# Nanobody design against a phage-related protein from Bacteroidota

The nanobody covers a largely helical surface of its target, a phage-related protein from Bacteroidota. Aromatic, aliphatic and basic side chains lie along the helical face, bordered by a strand and the target's N-terminus. Every structure and binding outcome here comes from computation, and none has been measured.

Target sequence: MDYKFKVEFLEPVIEFLESLDEKSREKILYNIWKSRSVNDNELFKKLDNEIWEFRTLYNKQYFRLFAFWDKSNKQDTIVISTHGIIKKTDKTPKVEIERAESLRIKYFNEKK

Starting nanobody: EVQVVESGGGLVQPGGSLRLSCAASGFSFSSPLVTLGWYRQAPGNQHERVAIIFSDGYTNYPDSVKGRFTISRDNAKNTGYLQMNSLKSEDTAVYYCATEVADDYLNPVDYWGQGTQVTVSS

Predicted structure:
């Protein structure tokens, strides 16, 4: 298939998804799956610096999974998802972007 | 195992129509993490995706075929289709159906058919 990236989940994403009801989890996974092939800012959107977010609206809840690109592999471009939240306000909290940046730094430091 | 097999290619005049079929086995198109795509490859070129359909029925097309090509599926027959109308000489290519199937961690596996030739010539 012709897709832009592979996706890998850090442990906080796995824990977040497992905490959700089955329908919400399925919708989130489907939207991430779709974002690999469809260029749509309502599915996958750049936030700030190196941080992006996967976006899902389901059952009146706004789900956000934070992510960053790992382009260090010549064969594959990978998007690493760091953690997820259910958004309470119209704006993504700065603390969540900072948490994602910390996880990104840790990720690349451990690859060395 | 998971297989896809294309059929329906052939020789057609410019402005004509063809319908390609993609028979699938080993998975269900109704599964949420299954995507069906149609790709084409002309000699000397890379694969170009010409249609994609997701498990919920969402479809997408590049501008080169939008309005002329329509992807669909019949879940009861586990078969996908590509209706190609208003065909042009530049649509000449080998057409492939391909499916991407993933687990709950989004680890994908691609399955490609053998291809079917479409030739648009007067």
């Amino acid at each position: 298939m012709d897709y832009k990236f592979k996706v890998e989940f850090l442990e906080p994403v796995i824990e977040f998804l497992e905490s959700l009801d089955e329908k919400s989890r399925e919708k989130i996974l489907y939207n991430i799956w779709k974002s690999r092939s469809v260029n749509d800012n309502e599915l996958f959107k750049k936030l700030d610096n190196e941080i992006w977010e996967f976006r899902t609206l389901y059952n009146k809840q706004y789900f956000r999974l934070f992510a960053f690109w790992d382009k260090s592999n010549k064969q594959d471009t990978i998007v690493i998802s760091t953690h997820g939240i259910i958004k309470k306000t119209d704006k993504t909290p700065k603390v969540e972007i900072e948490r994602a940046e910390s996880l990104r730094i840790k990720y690349f430091n451990e690859k060395k | 195992e998971v297989q896809v097999v294309e059929s329906g290619g052939g020789l057609v005049q410019p402005g004509g129509s063809l319908r390609l079929s993609c028979a699938a086995s080993g998975f269900s198109f109704s599964s949420p993490l299954v995507t069906l795509g149609w790709y084409r490859q002309a000699p000397g070129n890379q694969h170009e995706r010409v249609a994609i359909i997701f498990s919920d029925g969402y479809t997408n097309y590049p501008d080169s075929v939008k309005g002329r090509f329509t992807i669909s599926r019949d879940n009861a027959k586990n078969t996908g289709y590509l209706q190609m109308n208003s065909l042009k000489s530049e649509d000449t290519a080998v057409y492939y159906c391909a499916t991407e199937v993933a687990d709950d961690y989004l680890n994908p596996v691609d399955y490609w058919g053998q291809g079917t030739q479409v030739t648009v010539s007067s």

Residues are numbered sequentially along each chain, not by an antibody scheme. All swaps are in the binder, and each trial is built on and compared with the reference, the best design so far.

## CDR3 and the helical face

Trial 1 is V34A/L106G. V34 in CDR1 only grazes target W33, while L106 in CDR3 nestles among target V7, F9, L29, I32 and W33. The result is probably a far worse binder. It cannot be placed reliably on the target. Glycine plausibly leaves a hydrophobic hollow empty and loosens the loop, though V34A may share the blame.

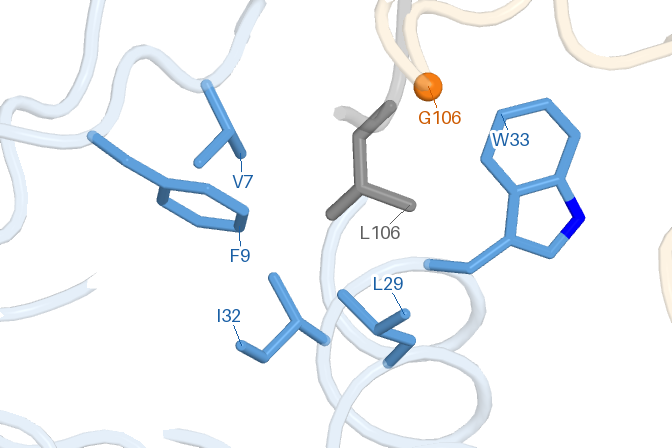
L106G laid onto the earlier pose, with the old side chain gray, the new residue orange, and target V7, F9, L29, I32 and W33 blue. Throughout, dashed lines are the polar contacts of just the one model drawn; a bond that most other predictions lack is treated as absent in the text.

Trial 2 makes two CDR3 swaps, A98V/D104E. A98 just reaches target M1, and D104 rests against target L29. The pair is predicted to render the binder more potent, and it becomes the reference. V98 now presses against target M1, as does binder I52, while E104 has no lasting partner. Binder Y39 gains a hydrogen bond to target D2 and binder P108 meets target Y3, although CDR3 loses contacts with target V7 and I14. A closer fit around the target's N-terminus may explain the gain, but neither swap is isolated.

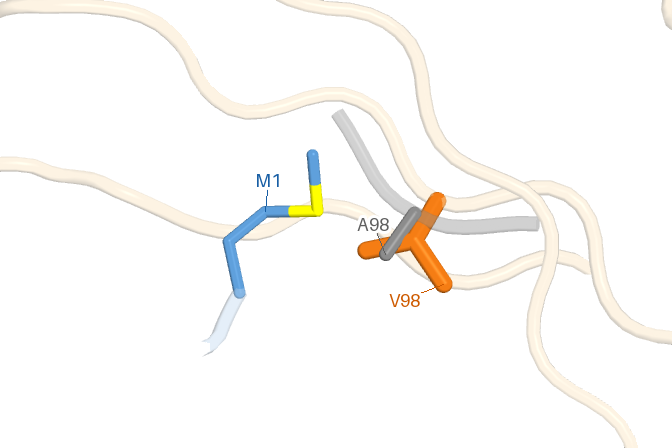
A98V beside target M1.

Trial 3 is A102W/D110T, also in CDR3. A102 lies against target W33, and D110 both touches target M1 and hydrogen-bonds to its backbone. In predicted binding, the variant is far inferior to the reference. No dependable pose emerges. Tryptophan may not fit where a methyl group sat, and threonine may be too short to keep the backbone bond.

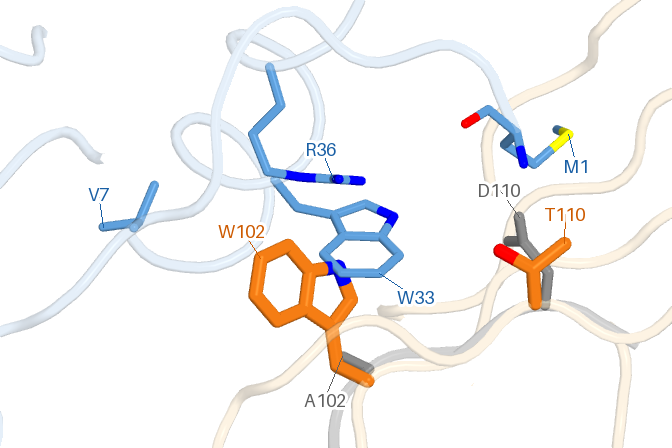
A102W/D110T laid onto the earlier pose, with target M1, V7, W33 and R36.

Trial 4 is T35M/N107Y. T35 in CDR1 touches target M1 and hydrogen-bonds to W33, while N107 in CDR3 skims target K6, V7 and W33. With these swaps, engagement is expected to be severely impaired. Y107 meets target E8 and F9 and bonds to the F9 backbone, but M35 touches target W33 without a hydrogen bond, and contacts with target M1 and D2 fall away. The new hold on the strand apparently cannot repay those losses.

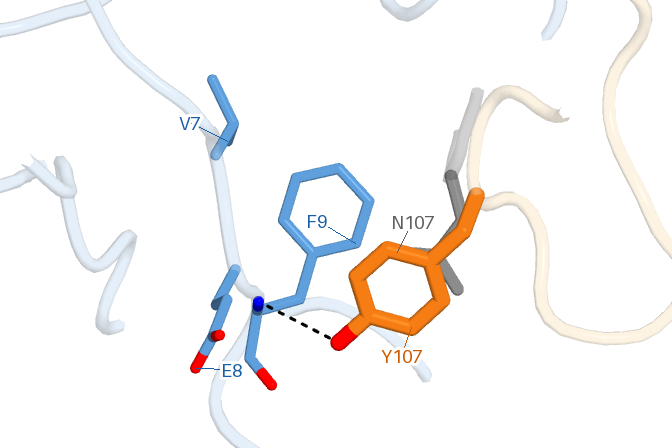
N107Y with target V7, E8 and F9, the old binder laid onto the new pose.

Trial 5 is I52G/E100Q. I52 in CDR2 touches target M1, and E100 in CDR3 lies against target M1 and W33 while forming a salt bridge with R36. The computed outcome is a large loss of engagement. Q100 keeps the packing but not the salt bridge, G52 holds nothing steadily, and the hydrogen bond that binder Y39 had gained to target D2 disappears. Both the missing charge and the missing bulk could contribute.

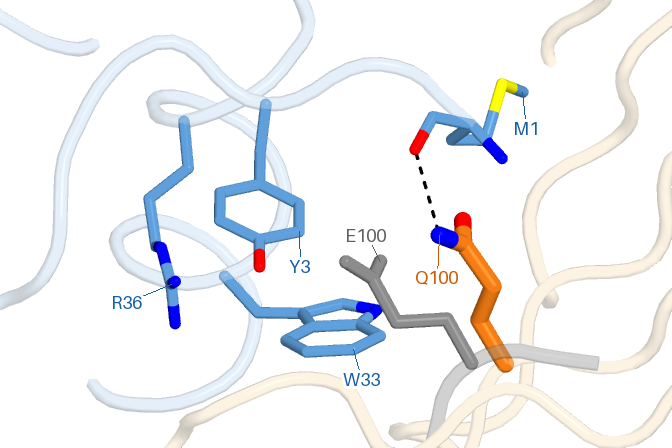
E100Q with target M1, Y3, W33 and R36.

## CDR1 and its neighbouring loops

Trial 6 is P32N/L106D. P32 in CDR1 rests on target E26, and L106 sits against target F9, I32 and W33. The prediction is a much poorer binder. It finds no reliable position on the target. Burying a carboxylate among hydrophobic side chains should be costly, and losing proline may also make CDR1 more flexible.

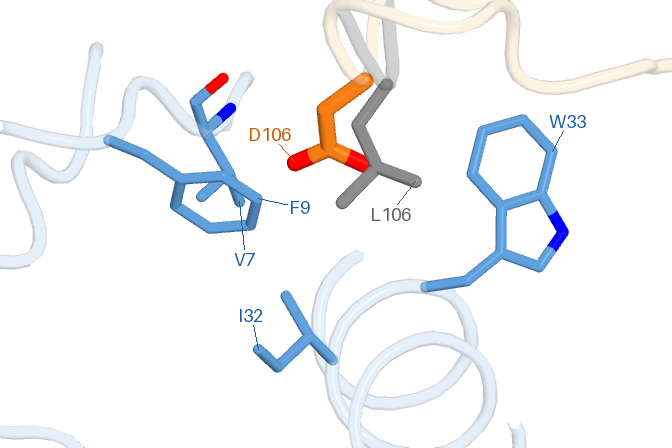
L106D laid onto the earlier pose, with target V7, F9, I32 and W33.

Trial 7, L33F/F54Y/A102W, changes each CDR. L33 touches target Y30 and W33, F54 touches target Y30, K34 and V38, and A102 faces target W33. These swaps are expected to leave the binder far less potent than the reference. The modelled complex is too uncertain to read. Enlarging all these side chains around one helix probably overcrowds it.

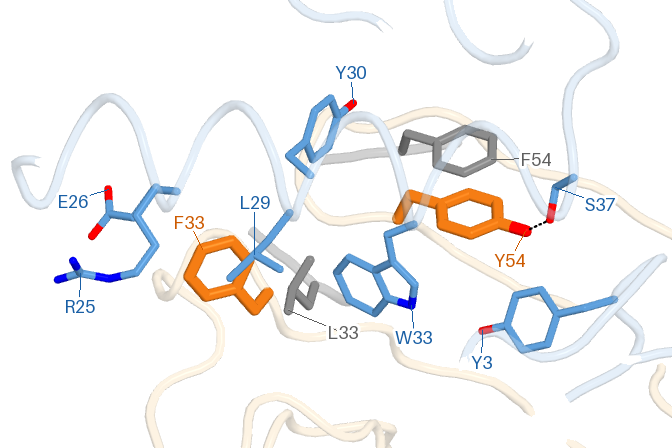
F54Y and L33F with target residues including E26, L29, Y30 and W33.

## Around the target's N-terminus

Trial 8 is V98A/E104N. V98 lies against target M1, whereas E104 has no consistent contact. For binding, the pair is predicted to make the design inferior to the reference. N104 picks up target L29, but A98 scarcely reaches target M1, binder Y39 loses a hydrogen bond to target D2, and binder P108 leaves target Y3 and K6. This roughly reverses trial 2, suggesting that the N-terminal contacts matter more here than touching target L29 from position 104.

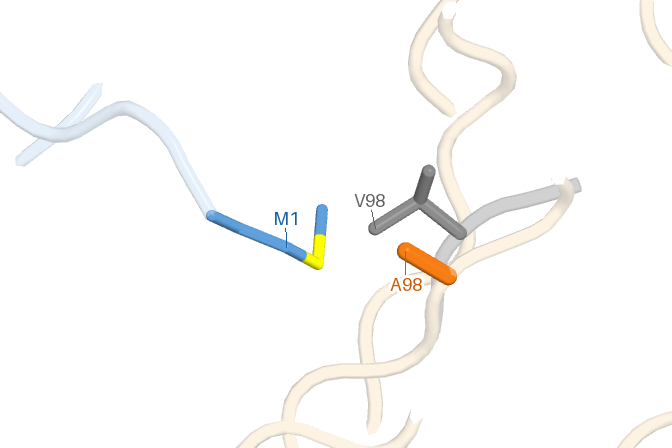
V98A beside target M1.

Trial 9 is I52L/N60E, both in CDR2. I52 touches target M1, and N60 has no stable partner. If the binder takes on these swaps, its predicted engagement is enhanced, and both carry forward into the reference. L52 keeps the contact with target M1, E60 brushes target S37 and V38, and binder Y105 regains target I14. Leucine may fit more comfortably, or glutamate may suit a helix bearing target K34 and R36, but E60 forms no salt bridge and the contacts leave the cause open.

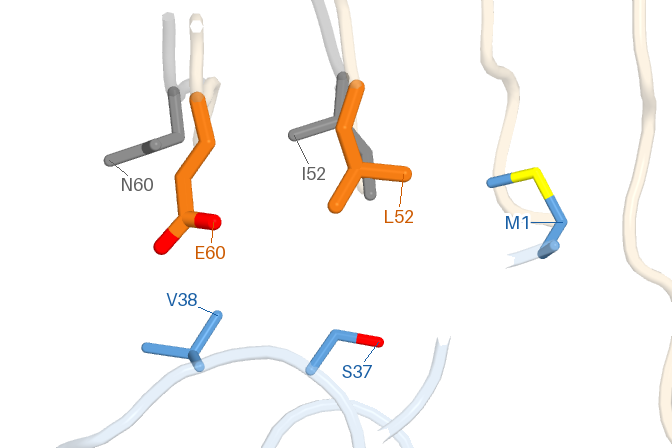
I52L/N60E with target M1, S37 and V38.

## The side chains surrounding target W33

Trial 10 is A102F/P108Y/D110F, all in CDR3. A102 and P108 both touch target W33, and D110 holds the backbone of target M1. The modelled outcome is a heavy loss of engagement. F102 and Y108 still reach target W33, and F102 adds target L29, but the pose shifts and F110 finds no partner. Binder L33 and T35 both lose their hold on target W33, as though the added rings push the binder out of place.

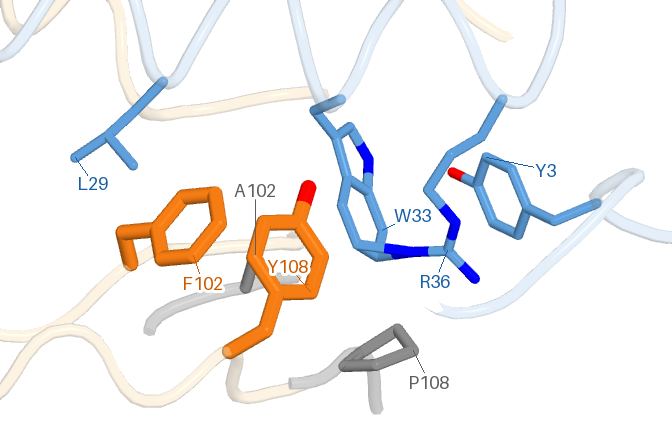
A102F and P108Y with target Y3, L29, W33 and R36.

Trial 11 is V98A/P108F, replacing residues that touch target M1 and W33, respectively. By prediction, this is a far worse binder. F108 keeps the contact with target W33, while A98 only grazes target M1. Binder E100 gains target Y3, but a hydrogen bond to target D2 and contacts with target V38 and I14 are lost. Such scattered losses suggest poorer seating overall.

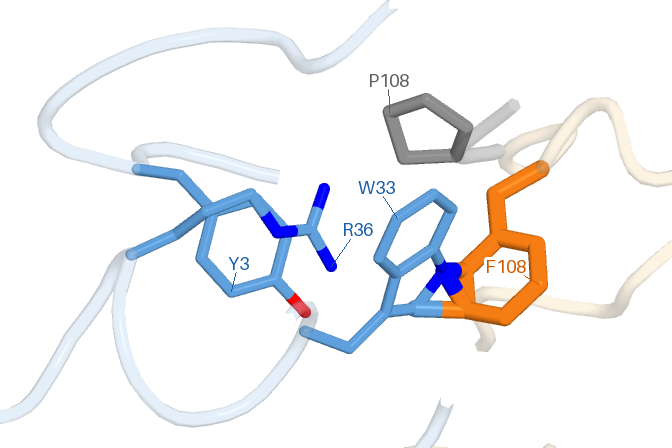
P108F with target Y3, W33 and R36.

Trial 12 is L33F/A102F. L33 lies against target Y30 and W33, and A102 against the same tryptophan. The swaps are computed to make the binder much less potent. It has no trustworthy pose, perhaps because both new rings compete for the limited room beside target W33.

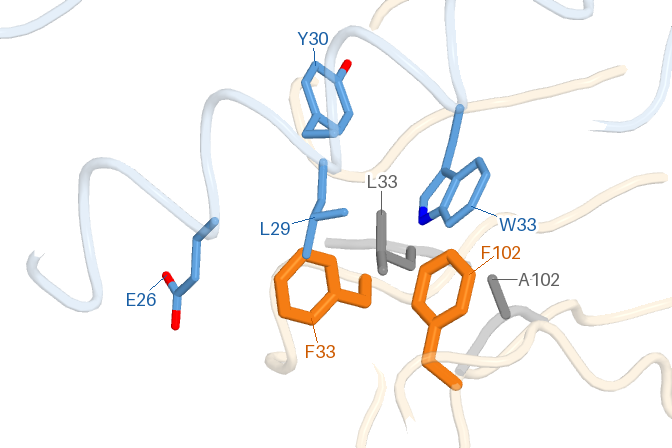
L33F/A102F with target E26, L29, Y30 and W33.

Trial 13 is F54Y/E100M/A102M. F54 spans target Y30, W33, K34 and V38, E100 touches target M1 and W33 and pairs with R36, and A102 abuts target W33. In modelled binding, the variant falls far below the reference. Its placement is unresolved. Methionine at 100 cannot form the salt bridge, and the extra hydroxyl at 54 and longer chain at 102 may add crowding.

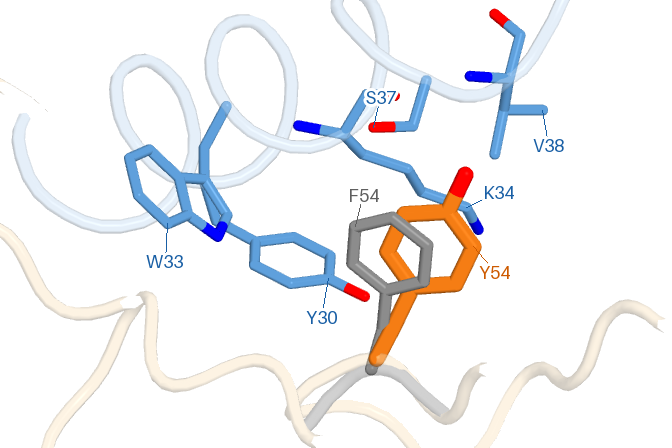
F54Y laid onto the earlier pose, with target Y30, W33, K34, S37 and V38.

Trial 14 is S55K/L106K/D110Q. S55 in CDR2 skims target Y30, L106 sits among target F9, L29, I32 and W33, and D110 bonds to the backbone of target M1. With these swaps, engagement is predicted to be badly impaired. K55 stays peripheral, K106 merely brushes target W33, and Q110 trades its bond for a faint contact with target D2. Binder D56 gains a salt bridge to target K27, but binder T35 and F54 lose their hold on target W33. Lysine, like glycine and aspartate, seems a poor substitute for leucine in this nonpolar hollow.

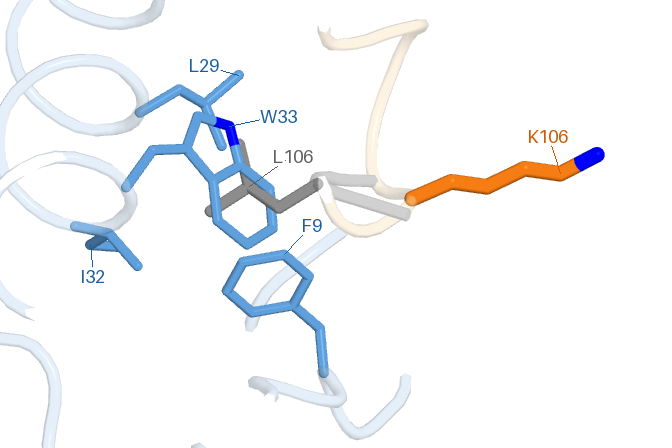
L106K with target F9, L29, I32 and W33.

Trial 15 is S31N/V98A/P108F. S31 in CDR1 has no steady partner, V98 touches target M1, and P108 touches target W33. The predicted outcome is improved engagement, and this design becomes the reference. F108 now spans target Y3, K6 and W33, while A98 and binder framework residue W112 both lie against target M1.

Only S31N separates this design from trial 11, so it makes the difference in this background. Yet N31 has no steady target contact either, and the contacts do not explain how it acts. It may shape CDR1 in a way that lets the phenylalanine settle, but that is conjecture.

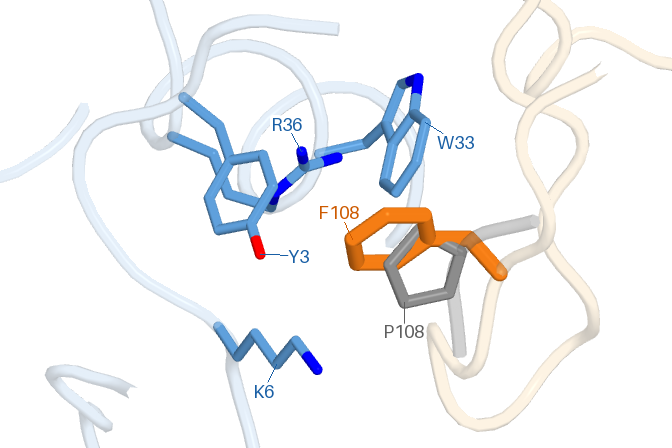
P108F with target Y3, K6, W33 and R36.

## CDR2 and CDR3 at the edges of the site

Trial 16 is D56F/Y58F/F108W. In CDR2, D56 hydrogen-bonds to target Y30 and forms a salt bridge with K34, while Y58 rests on target K34 and V38. F108 touches target Y3, K6 and W33. The variant is expected to be a far weaker binder. No credible pose is found. Phenylalanine cannot make the polar bonds of D56, and tryptophan may be too large at 108.

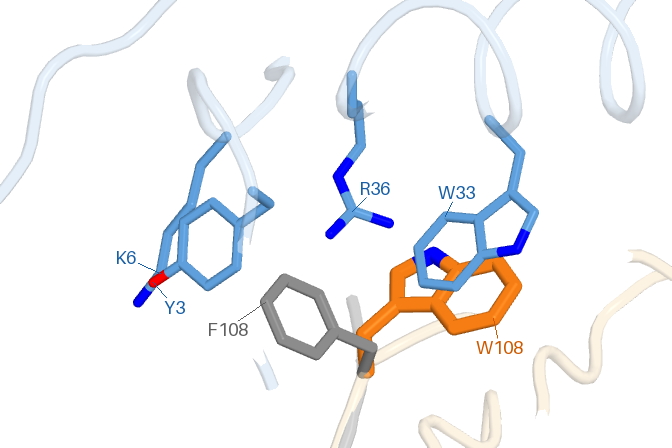
F108W laid onto the earlier pose, with target Y3, K6, W33 and R36.

Trial 17 is E60Y/Y105F. E60 lightly touches target S37 and V38, and Y105 in CDR3 leans on target I14. The pair is predicted to render the binder far less potent. Its pose is uncertain, and the modest original contacts do not explain so large a drop. Lost charge or added bulk at 60, or the missing hydroxyl at 105, could each matter.

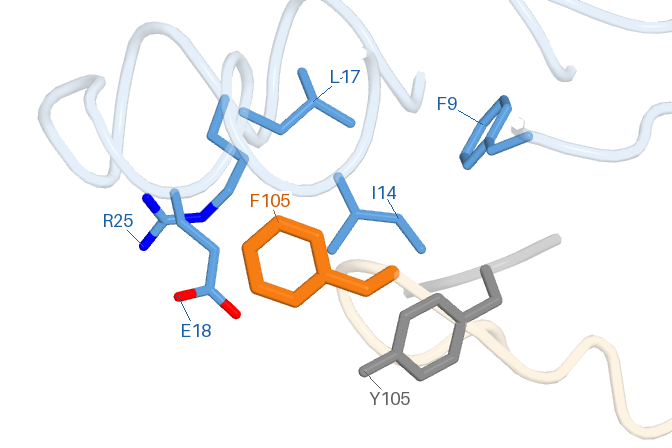
Y105F with target F9, I14, L17, E18 and R25.

Trial 18 is L52F/D110Q. In this reference, L52 just reaches target M1 and S37, and D110 hydrogen-bonds to the backbone of target M1. In computed binding, the variant is greatly inferior. F52 presses on target S37, and Q110 touches target M1 without the bond. Binder T35 loses its hydrogen bond to target W33, and binder F54 and Y58 lose target V38 and K34, respectively. The ring may lever CDR2 away, while glutamine lacks a charge that would suit the target's N-terminal amine.

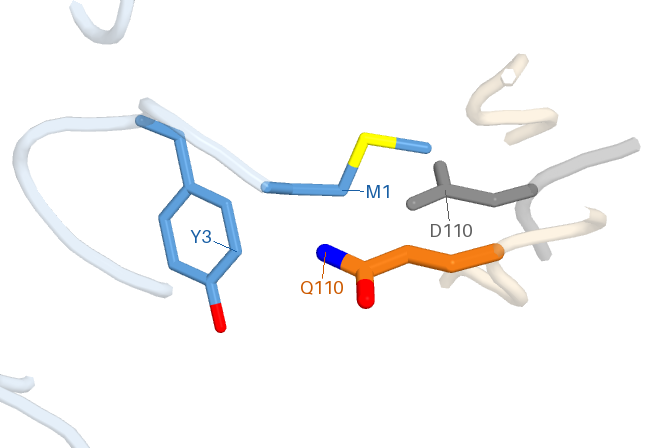
D110Q with target M1 and Y3.

## The interface as a whole

The best design comes from trial 15 and is predicted to bind far better than the start. It carries S31N/I52L/N60E/D104E/P108F, with position 98 back at alanine.

Final nanobody: EVQVVESGGGLVQPGGSLRLSCAASGFSFSNPLVTLGWYRQAPGNQHERVALIFSDGYTEYPDSVKGRFTISRDNAKNTGYLQMNSLKSEDTAVYYCATEVADEYLNFVDYWGQGTQVTVSS

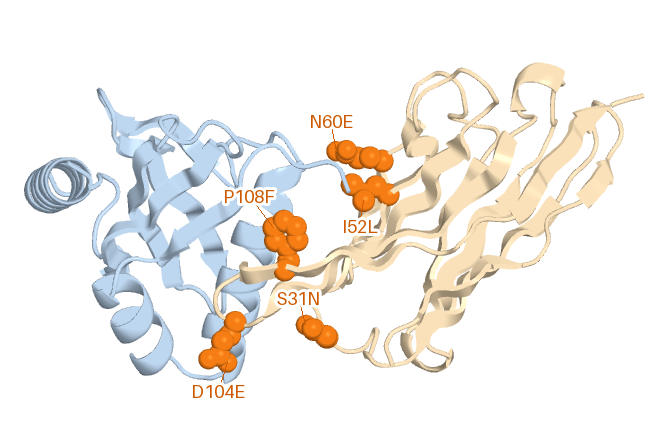
The final complex, with the target pale blue, the binder pale orange, and side chains that differ from the start as orange spheres.

The predictions favor a binder that surrounds target W33 without crowding it: leucine at 33, a hydrogen-bonding threonine at 35, a small alanine at 102, and leucine at 106 filling the adjacent hydrophobic hollow. They also favor acidic residues at 100, for target R36, and at 110, for the backbone of target M1, with binder Y39 holding target D2. In CDR2, aromatic F54 and Y58 and acidic D56 cover target Y30, K34 and V38, and a medium aliphatic residue suits 52, with leucine favored alongside E60. Phenylalanine at 108 extends the interface to target Y3 and K6, but its pairing with A98 succeeds only when N31 is present.

The predictions disfavor larger residues at 102, glycine or charge at 106, neutral replacements at 100 or 110, and phenylalanine at 33 or 52. Because these swaps all come in combinations, the recurring patterns at 102, 106 and 110 are the firmest guides to what to avoid.